Mutating an antibody Fv against an archaeal KTSC domain

The target is a KTSC domain-containing protein from a Candidatus Bathyarchaeota archaeon.

Target sequence: MEKRNKSILPYQLIHVNSEAIKSAEYYYTDYRLRIVFKNNSCYDYEDVPAFMFEGLRTALSKGKFINKYILKGKFNHKYISHESRNN

Starting heavy-chain and light-chain variable domains: VH: QVQLVESGGGVVQPGRSLRLSCAASGFTSRKQADHWVRQAPGKGLEWVAVILLINGDKYYTDSVKGRFTISRDNSKNTLYLQMNTLRAEDTAVYYCARSEYNERRRGNVAMDVWGKGTTVTVSS VL: DIQMTQSPSSLSASVGDRVTITCRASQSILKDLNWYQQKPGKAPKLLIYAASNLESGVPSRFSGSGSGTDFTLTISSLQPEDFATYYCQQDFKQPWTFGGGTKVEIK

Folding the sequences together gives this model.
Amino acid sequence: MEKRNKSILPYQLIHVNSEAIKSAEYYYTDYRLRIVFKNNSCYDYEDVPAFMFEGLRTALSKGKFINKYILKGKFNHKYISHESRNN
Amino acid sequence: QVQLVESGGGVVQPGRSLRLSCAASGFTSRKQADHWVRQAPGKGLEWVAVILLINGDKYYTDSVKGRFTISRDNSKNTLYLQMNTLRAEDTAVYYCARSEYNERRRGNVAMDVWGKGTTVTVSS
Amino acid sequence: DIQMTQSPSSLSASVGDRVTITCRASQSILKDLNWYQQKPGKAPKLLIYAASNLESGVPSRFSGSGSGTDFTLTISSLQPEDFATYYCQQDFKQPWTFGGGTKVEIK
Repeated sequence: MEKRNKSILPYQLIHVNSEAIKSAEYYYTDYRLRIVFKNNSCYDYEDVPAFMFEGLRTALSKGKFINKYILKGKFNHKYISHESRNN
Repeated sequence: QVQLVESGGGVVQPGRSLRLSCAASGFTSRKQADHWVRQAPGKGLEWVAVILLINGDKYYTDSVKGRFTISRDNSKNTLYLQMNTLRAEDTAVYYCARSEYNERRRGNVAMDVWGKGTTVTVSS
Repeated sequence: DIQMTQSPSSLSASVGDRVTITCRASQSILKDLNWYQQKPGKAPKLLIYAASNLESGVPSRFSGSGSGTDFTLTISSLQPEDFATYYCQQDFKQPWTFGGGTKVEIK
């Protein structure tokens, strides 16, 4: 199954230089933020406003931003298996 | 239904301070954002400031940074704008407004509840 | 900062006309654009959120379209209560910014 074309299904992946977090991936049309942790667990955070991800992109400490705004932000979230991560 | 009522507007000299209040009725949400938006006489709308209820973080338009402080008393369900070092350019009707970025809005933060506004005039 | 340019700044129209107002963002905001209506002496009222979603209670003659940088508000058959000023606003990235407004006047 082909991964979506960036011109049709816009999303953005960033790498996080943090002890706890590897990467974050934001799906603009779904308001969904996918975080991969250093232990390789993956979670989708739901209904995250675009401006929060845009703030994350420009934050001096992306790990601190994610902890303060996303992890403590009380967003509904779901565990994502490795097989499902390419959806 | 949520209603917002601003108060505290008036006529002040440049360099003085003024504190606006916005009393809210109805429920609040952890995913609520409270805004101040102003409109100078005969001009368009300008977003001024926001406070996020989830964590209390505050953001401002550049022209008011360091002079204005947005804050909220959650126990009174009341939003404030402390305006210091006022300038003639701050003359406007000030509206409080509210947005909620929940599942129904799919994360959108459109301002769907507005107060009627309070007028601030800064003149010598 | 993301600048929002509305066109036209004003227009004259008759009841029953189809009215189209455009809004252009200085960079892509995907679909994070809202439309508001403001009548003289009144607070703004949300019409459309996320480019094309009609707010509850807003008549179906209002519609929005567009994505990226170019957005359109359409009133399919103008009614007497629709004479007002219309604003677009982006909520993609802070600071949130409004367009300059489009005043719709009776001809």

The site includes helix residues Phe51, Glu54, Lys68 and Tyr69, strand residue Tyr31, and loop residues Tyr28, Asp47, Pro49 and Phe75. Numbering runs sequentially along each chain, without an antibody scheme. All structures and binding changes here are computed, and none has been measured. Each candidate is made from the working design, the best so far, and compared with it.

The first candidate has glutamate in place of heavy-chain Asp57, valine in place of heavy-chain Arg106 and leucine in place of light-chain Gln94. Asp57 bonds to the target's Lys68 and Tyr69, while the others only graze the target. With these in place, the binder is predicted to bind worse. No reliable pose emerges, but glutamate's extra length may misalign those bonds.

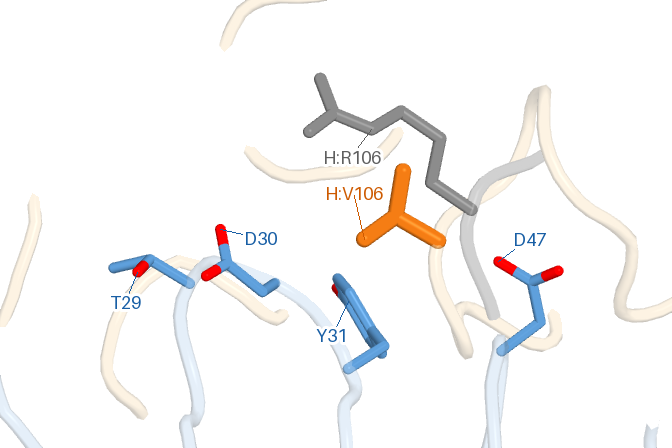
Valine in place of heavy-chain Arg106, overlaid on the earlier pose near target Asp30, Tyr31 and Asp47, with the old side chain gray, the new orange and the target blue. Each close-up shows one of several predicted models, with close polar atoms joined by dashes; the description keeps to bonds found in a majority of the models.

Next come tyrosine in place of heavy-chain Gly107, which skims target Tyr31, Asp47 and Pro49, and leucine in place of light-chain Trp96, which rests on target Phe51. Predicted affinity falls sharply. The pose is uncertain, though crowding at 107 or losing the ring at 96 could be responsible.

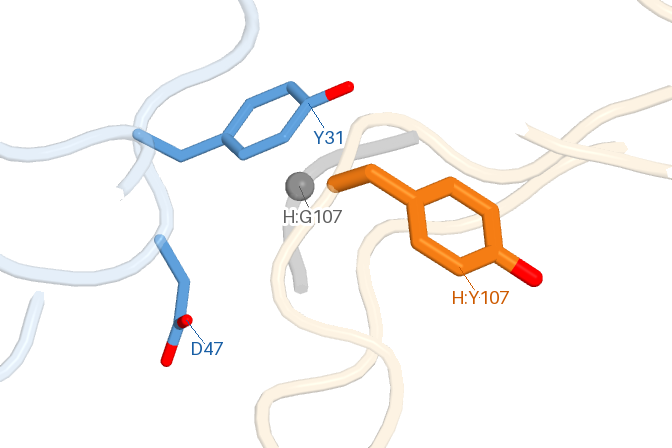
Tyrosine in place of heavy-chain Gly107, overlaid on the earlier pose near target Tyr31 and Asp47.

Glutamate in place of heavy-chain Asp57 returns, with serine in place of the lightly engaged heavy-chain Glu103 and valine in place of light-chain Phe92, which lies against target Tyr28, Ala50 and Glu54. The short version: worse predicted binding. No dependable pose results, but valine is probably too small to cover that patch.

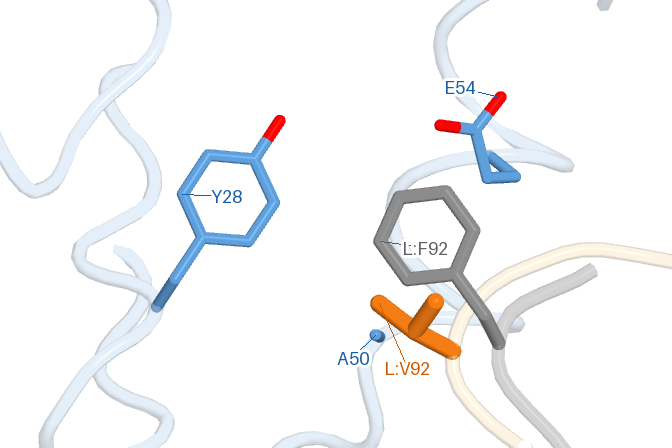
Valine in place of light-chain Phe92, near target Tyr28, Ala50 and Glu54.

Another candidate puts isoleucine in place of heavy-chain Leu52, which touches target Phe51, and valine in place of heavy-chain Tyr101, which spans target Pro49, Met52 and Phe75. Given these, the model expects greatly diminished binding. It cannot place the binder confidently; both mutations may disturb hydrophobic packing.

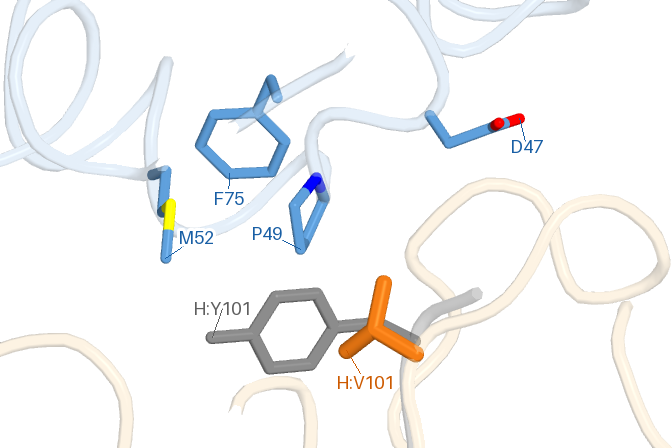
Valine in place of heavy-chain Tyr101, overlaid on the earlier pose near target Pro49, Met52 and Phe75.

Now the heavy chain takes glutamate in place of Arg30, valine in place of Leu52 and glycine in place of Arg106. The first two touch target Lys74 and Phe51, respectively, and Arg106 is peripheral. The model suggests much lower affinity. The pose is unresolved, and any attraction between glutamate and Lys74 apparently fails to compensate.

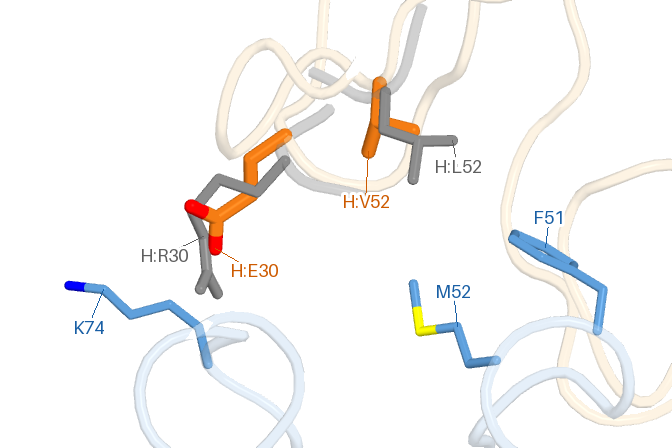
Valine in place of heavy-chain Leu52 and glutamate in place of heavy-chain Arg30, overlaid on the earlier pose near target Phe51, Met52 and Lys74.

Also on the heavy chain, try lysine in place of Leu52, phenylalanine in place of Tyr59 and serine in place of Tyr101. Tyr59 brushes target Tyr69, while the others cover the patch from Pro49 to Phe75. With these, predicted binding is far worse. There is no trustworthy pose, but charged or small polar side chains probably suit that greasy surface poorly.

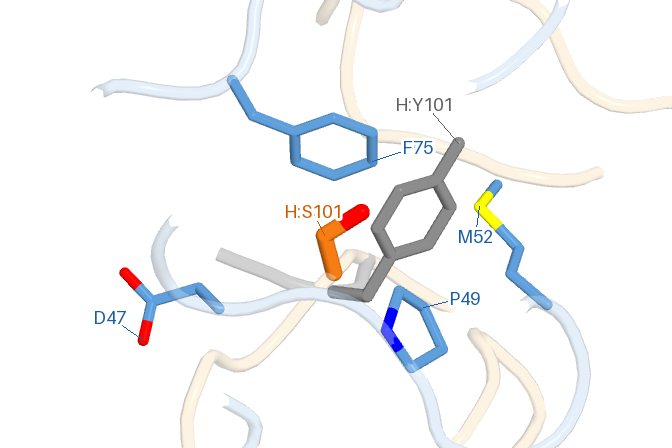
Serine in place of heavy-chain Tyr101, overlaid on the earlier pose near target Pro49, Met52 and Phe75.

The next has tyrosine in place of heavy-chain Asn102, threonine in place of light-chain Leu30 and tyrosine in place of light-chain Trp96. These respectively graze target Asp47, contact Pro10 and Tyr28, and contact Phe51. Computed affinity decreases steeply. No pose is convincing, though the new hydroxyls at 30 and 96 may be unwelcome at nonpolar contacts.

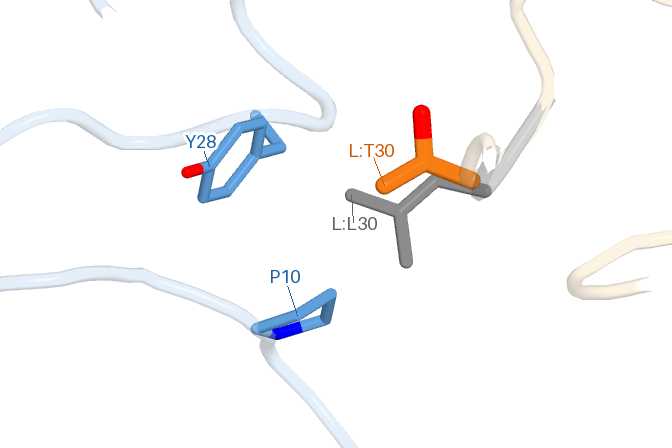
Threonine in place of light-chain Leu30, overlaid on the earlier pose near target Pro10 and Tyr28.

Another heavy-chain set has glutamate in place of Arg30, arginine in place of Glu103 and methionine in place of Gly107. Arg30 touches target Lys74, and the others skirt Asp47. In short, much worse binding is expected. Without a settled pose, the charge reversals and added bulk cannot be disentangled.

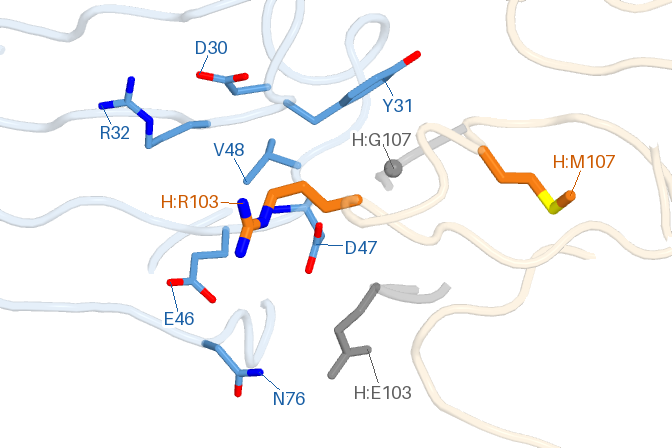
Arginine in place of heavy-chain Glu103 and methionine in place of heavy-chain Gly107, overlaid on the earlier pose near target Tyr31, Asp47 and Asn76.

On the light chain, consider leucine in place of Lys31, which has no steady contact, and asparagine in place of Asp32, which hydrogen-bonds to target Tyr31. Here the model expects greatly improved binding, and this becomes the working design. Leu31 settles against target Tyr28 and Thr29, Asn32 gives up the hydrogen bond, and heavy-chain Arg106 now leans on Tyr31. Added hydrophobic contact and fewer charges to strip of water may both help.

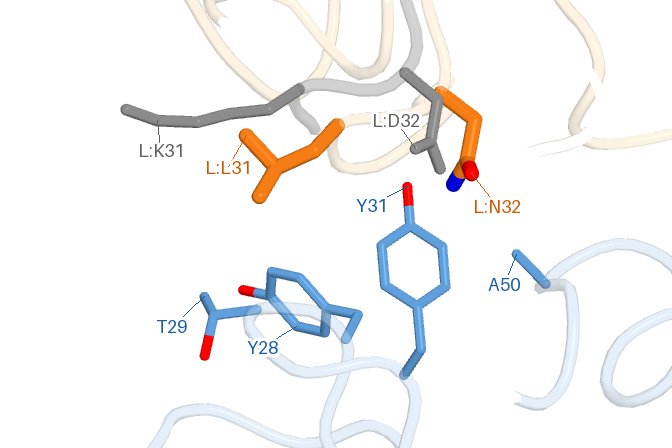
Leucine in place of light-chain Lys31 and asparagine in place of light-chain Asp32, near target Tyr28, Thr29 and Tyr31.

From there, take leucine in place of heavy-chain Asn55, methionine in place of light-chain Asn32 and tryptophan in place of light-chain Phe92. Asn55 hydrogen-bonds to target Lys68's backbone, Asn32 grazes Tyr31 and Ala50, and Phe92 contacts Ala50 and Glu54. The model suggests lower affinity. Leu55 reaches target Tyr69 and Gly73, Met32 reaches Tyr28, and Trp92 adds Phe53. That packing may not repay the lost hydrogen bonds from Asn55 and from heavy-chain Tyr59 to Tyr69.

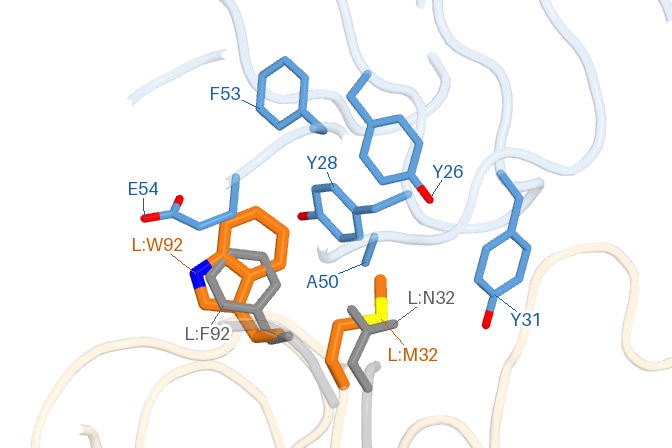
Tryptophan in place of light-chain Phe92 and methionine in place of light-chain Asn32, near target Tyr28, Tyr31, Phe53 and Glu54.

Next are leucine in place of heavy-chain Ala33, valine in place of light-chain Leu30 and phenylalanine in place of light-chain Trp96. Ala33 has no steady contact, Leu30 touches target Gln12 and Tyr28, and Trp96 touches Phe51. With these, the binder is predicted to bind better, so all three carry forward. Leu33 joins Phe96 against Phe51, Val30 keeps Tyr28, and light-chain Phe92 regains a backbone hydrogen bond to Phe51. A snugger nonpolar pocket around Phe51 is a plausible reason, though no mutation is tested alone.

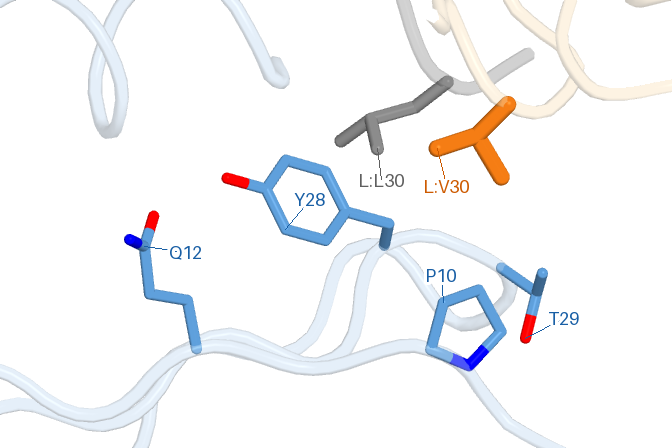
Valine in place of light-chain Leu30, near target Gln12 and Tyr28.

Now comes leucine in place of heavy-chain Tyr101, still on target Pro49, Met52 and Phe75, with proline in place of light-chain Asn32, at the edge of Tyr31 and Ala50. Predicted affinity drops far below the working design's. Leu101 retains only Pro49, suggesting it lacks the ring's reach, and proline may strain its loop.

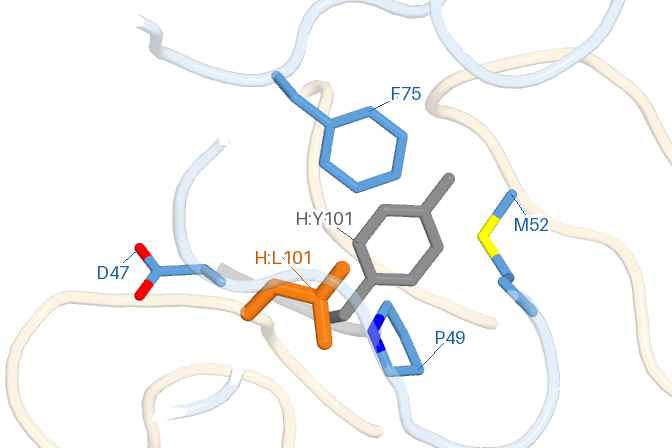
Leucine in place of heavy-chain Tyr101, near target Pro49, Met52 and Phe75.

Another candidate has histidine in place of heavy-chain Tyr59, glutamate in place of heavy-chain Gly107 and serine in place of light-chain Ala50. Tyr59 hydrogen-bonds to target Tyr69, Gly107 skims residues 47 to 50, and both Gly107 and the alanine brush Tyr31. The short version: far worse computed binding. The binder adopts a different pose, with His59 touching Tyr69 but not hydrogen-bonding. Glutamate may be too bulky, and too near acidic Asp47, for the earlier arrangement.

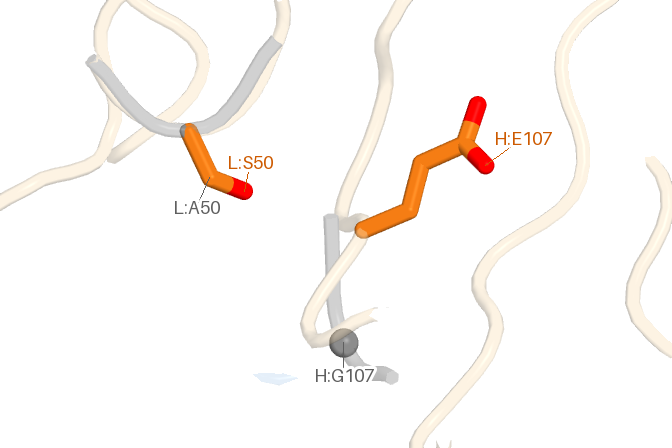
Glutamate in place of heavy-chain Gly107 and serine in place of light-chain Ala50, with the old binder overlaid on the new pose and no target residue near enough to draw.

Then there is valine in place of that same heavy-chain Gly107, with valine in place of light-chain Asp91, which grazes target Phe51. Given these, the model expects diminished binding. Val107 presses on target Tyr31, Asp47 and Pro49, while Val91 stays marginal. Heavy-chain Arg106 loses its hydrogen bond to Asp30's backbone and its salt bridge to Asp47, so a side chain at 107 probably displaces the loop.

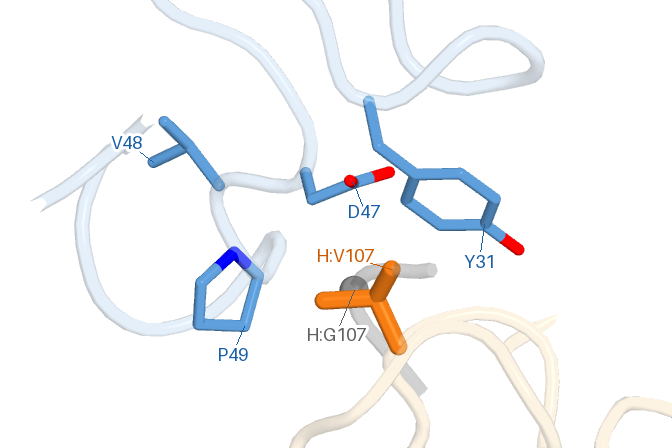
Valine in place of heavy-chain Gly107, near target Tyr31, Asp47 and Pro49.

Leucine in place of heavy-chain Tyr101, on the Pro49 patch, is now paired with serine in place of light-chain Ala50, beside target Tyr31. The model suggests affinity ends up lower. Ser50 and light-chain Asn32 hydrogen-bond to Tyr31, but Leu101 again misses Met52 and Phe75. The drop is milder than with proline at 32, yet the new bonds apparently cannot replace the ring.

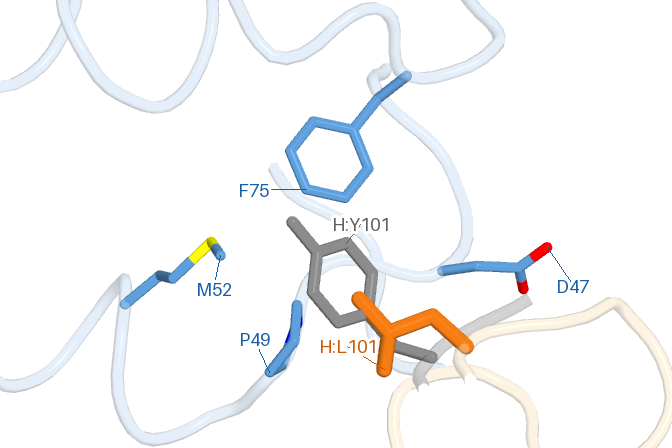
Leucine in place of heavy-chain Tyr101, near target Asp47, Pro49, Met52 and Phe75.

Next, take valine in place of heavy-chain Tyr101, tyrosine in place of heavy-chain Arg106 and tyrosine in place of light-chain Phe92. The originals hold, respectively, the target's Pro49 patch; Asp30, Tyr31 and Asp47; and Tyr28, Ala50, Phe51 and Glu54. With these, binding is predicted to be much worse. The pose shifts: Val101 leaves Met52 and Phe75, Tyr106 moves to Tyr28, and Tyr92 holds only Glu54. Disturbing several anchors together probably unseats the binder.

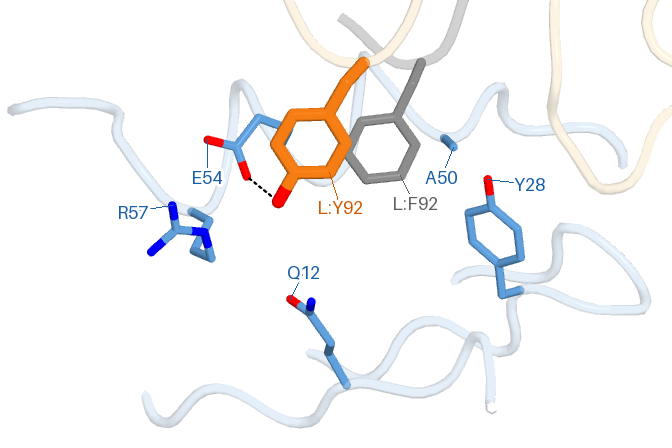
Tyrosine in place of light-chain Phe92, near target Tyr28, Ala50 and Glu54.

Another combines asparagine in place of heavy-chain Asp57, partner of target Lys68 and Tyr69, with methionine in place of both heavy-chain Tyr101 and light-chain Phe92, the rings on Pro49 and Tyr28. Modelled affinity decreases greatly. Asn57 loses the salt bridge and hydrogen bond, Met101 misses Met52, and Met92 lets go of Ala50 and Glu54. Flexible chains seem poor substitutes for these rings.

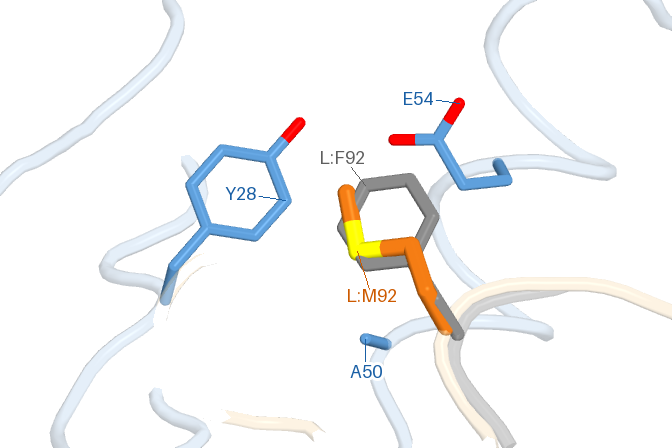
Methionine in place of light-chain Phe92, near target Tyr28, Ala50 and Glu54.

Now try tyrosine in place of heavy-chain Glu103, tryptophan in place of heavy-chain Asn108 and tyrosine in place of light-chain Phe92. Glu103 hydrogen-bonds to target Asn76, Asn108 brushes Tyr31, and Phe92 sits as before. In short, far worse binding is predicted. Tyr103 loses contact, Trp108 reaches Asp47, Pro49 and Phe75, and Tyr92 hydrogen-bonds to Tyr28 and Glu54 but loses Ala50 and the Phe51 backbone bond. These trades do not clearly explain so large a drop.

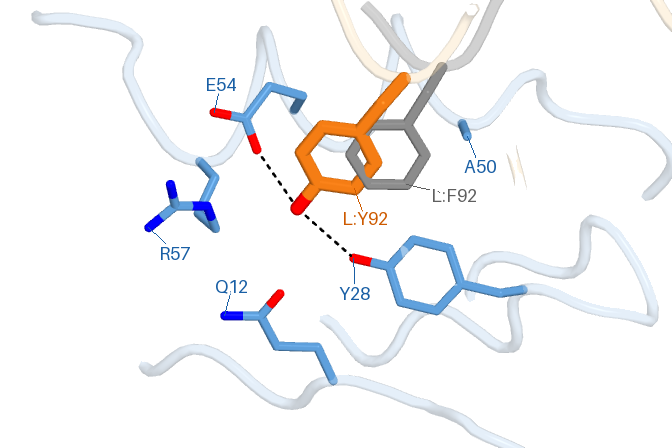
Tyrosine in place of light-chain Phe92, near target Tyr28, Ala50 and Glu54.

The best design overall carries heavy-chain Leu33 and light-chain Val30, Leu31, Asn32 and Phe96. It has a confidently modelled interface and is predicted to bind far better than the start.

Final sequences: VH: QVQLVESGGGVVQPGRSLRLSCAASGFTSRKQLDHWVRQAPGKGLEWVAVILLINGDKYYTDSVKGRFTISRDNSKNTLYLQMNTLRAEDTAVYYCARSEYNERRRGNVAMDVWGKGTTVTVSS VL: DIQMTQSPSSLSASVGDRVTITCRASQSIVLNLNWYQQKPGKAPKLLIYAASNLESGVPSRFSGSGSGTDFTLTISSLQPEDFATYYCQQDFKQPFTFGGGTKVEIK

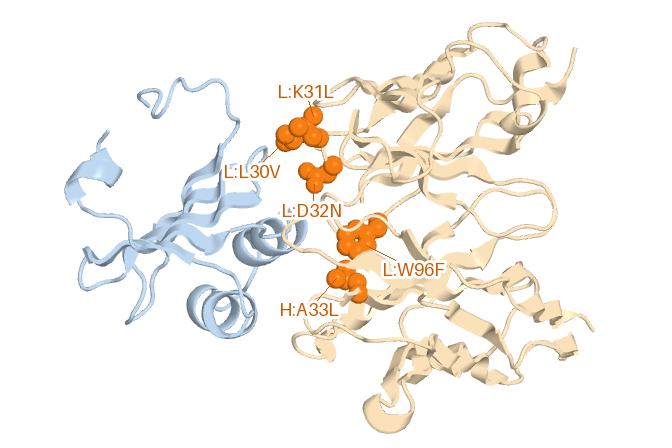
The final complex, with the target pale blue, the binder pale orange and the mutated side chains as orange spheres.

The predictions favor a nonpolar pocket around target Phe51, built from heavy-chain Leu33, Leu52 and Val109 and light-chain Phe96. They also favor two flanking rings: heavy-chain Tyr101 across Pro49, Met52 and Phe75, and light-chain Phe92 across Tyr28, Ala50 and Glu54. Target Tyr28 and Thr29 suit aliphatic side chains at light-chain 30 and 31, with neutral asparagine at 32. Around the rim, the favored polar anchors are heavy-chain Asp57 for Lys68 and Tyr69, Tyr59 for Tyr69, Glu103 for Asn76, and Arg106 for Asp30 and Asp47.

They disfavor replacing either flanking ring, putting polar groups against Phe51, adding a side chain at heavy-chain Gly107, and trading rim bonds for bulk. Since every candidate changes several residues, these preferences are inferred from combinations.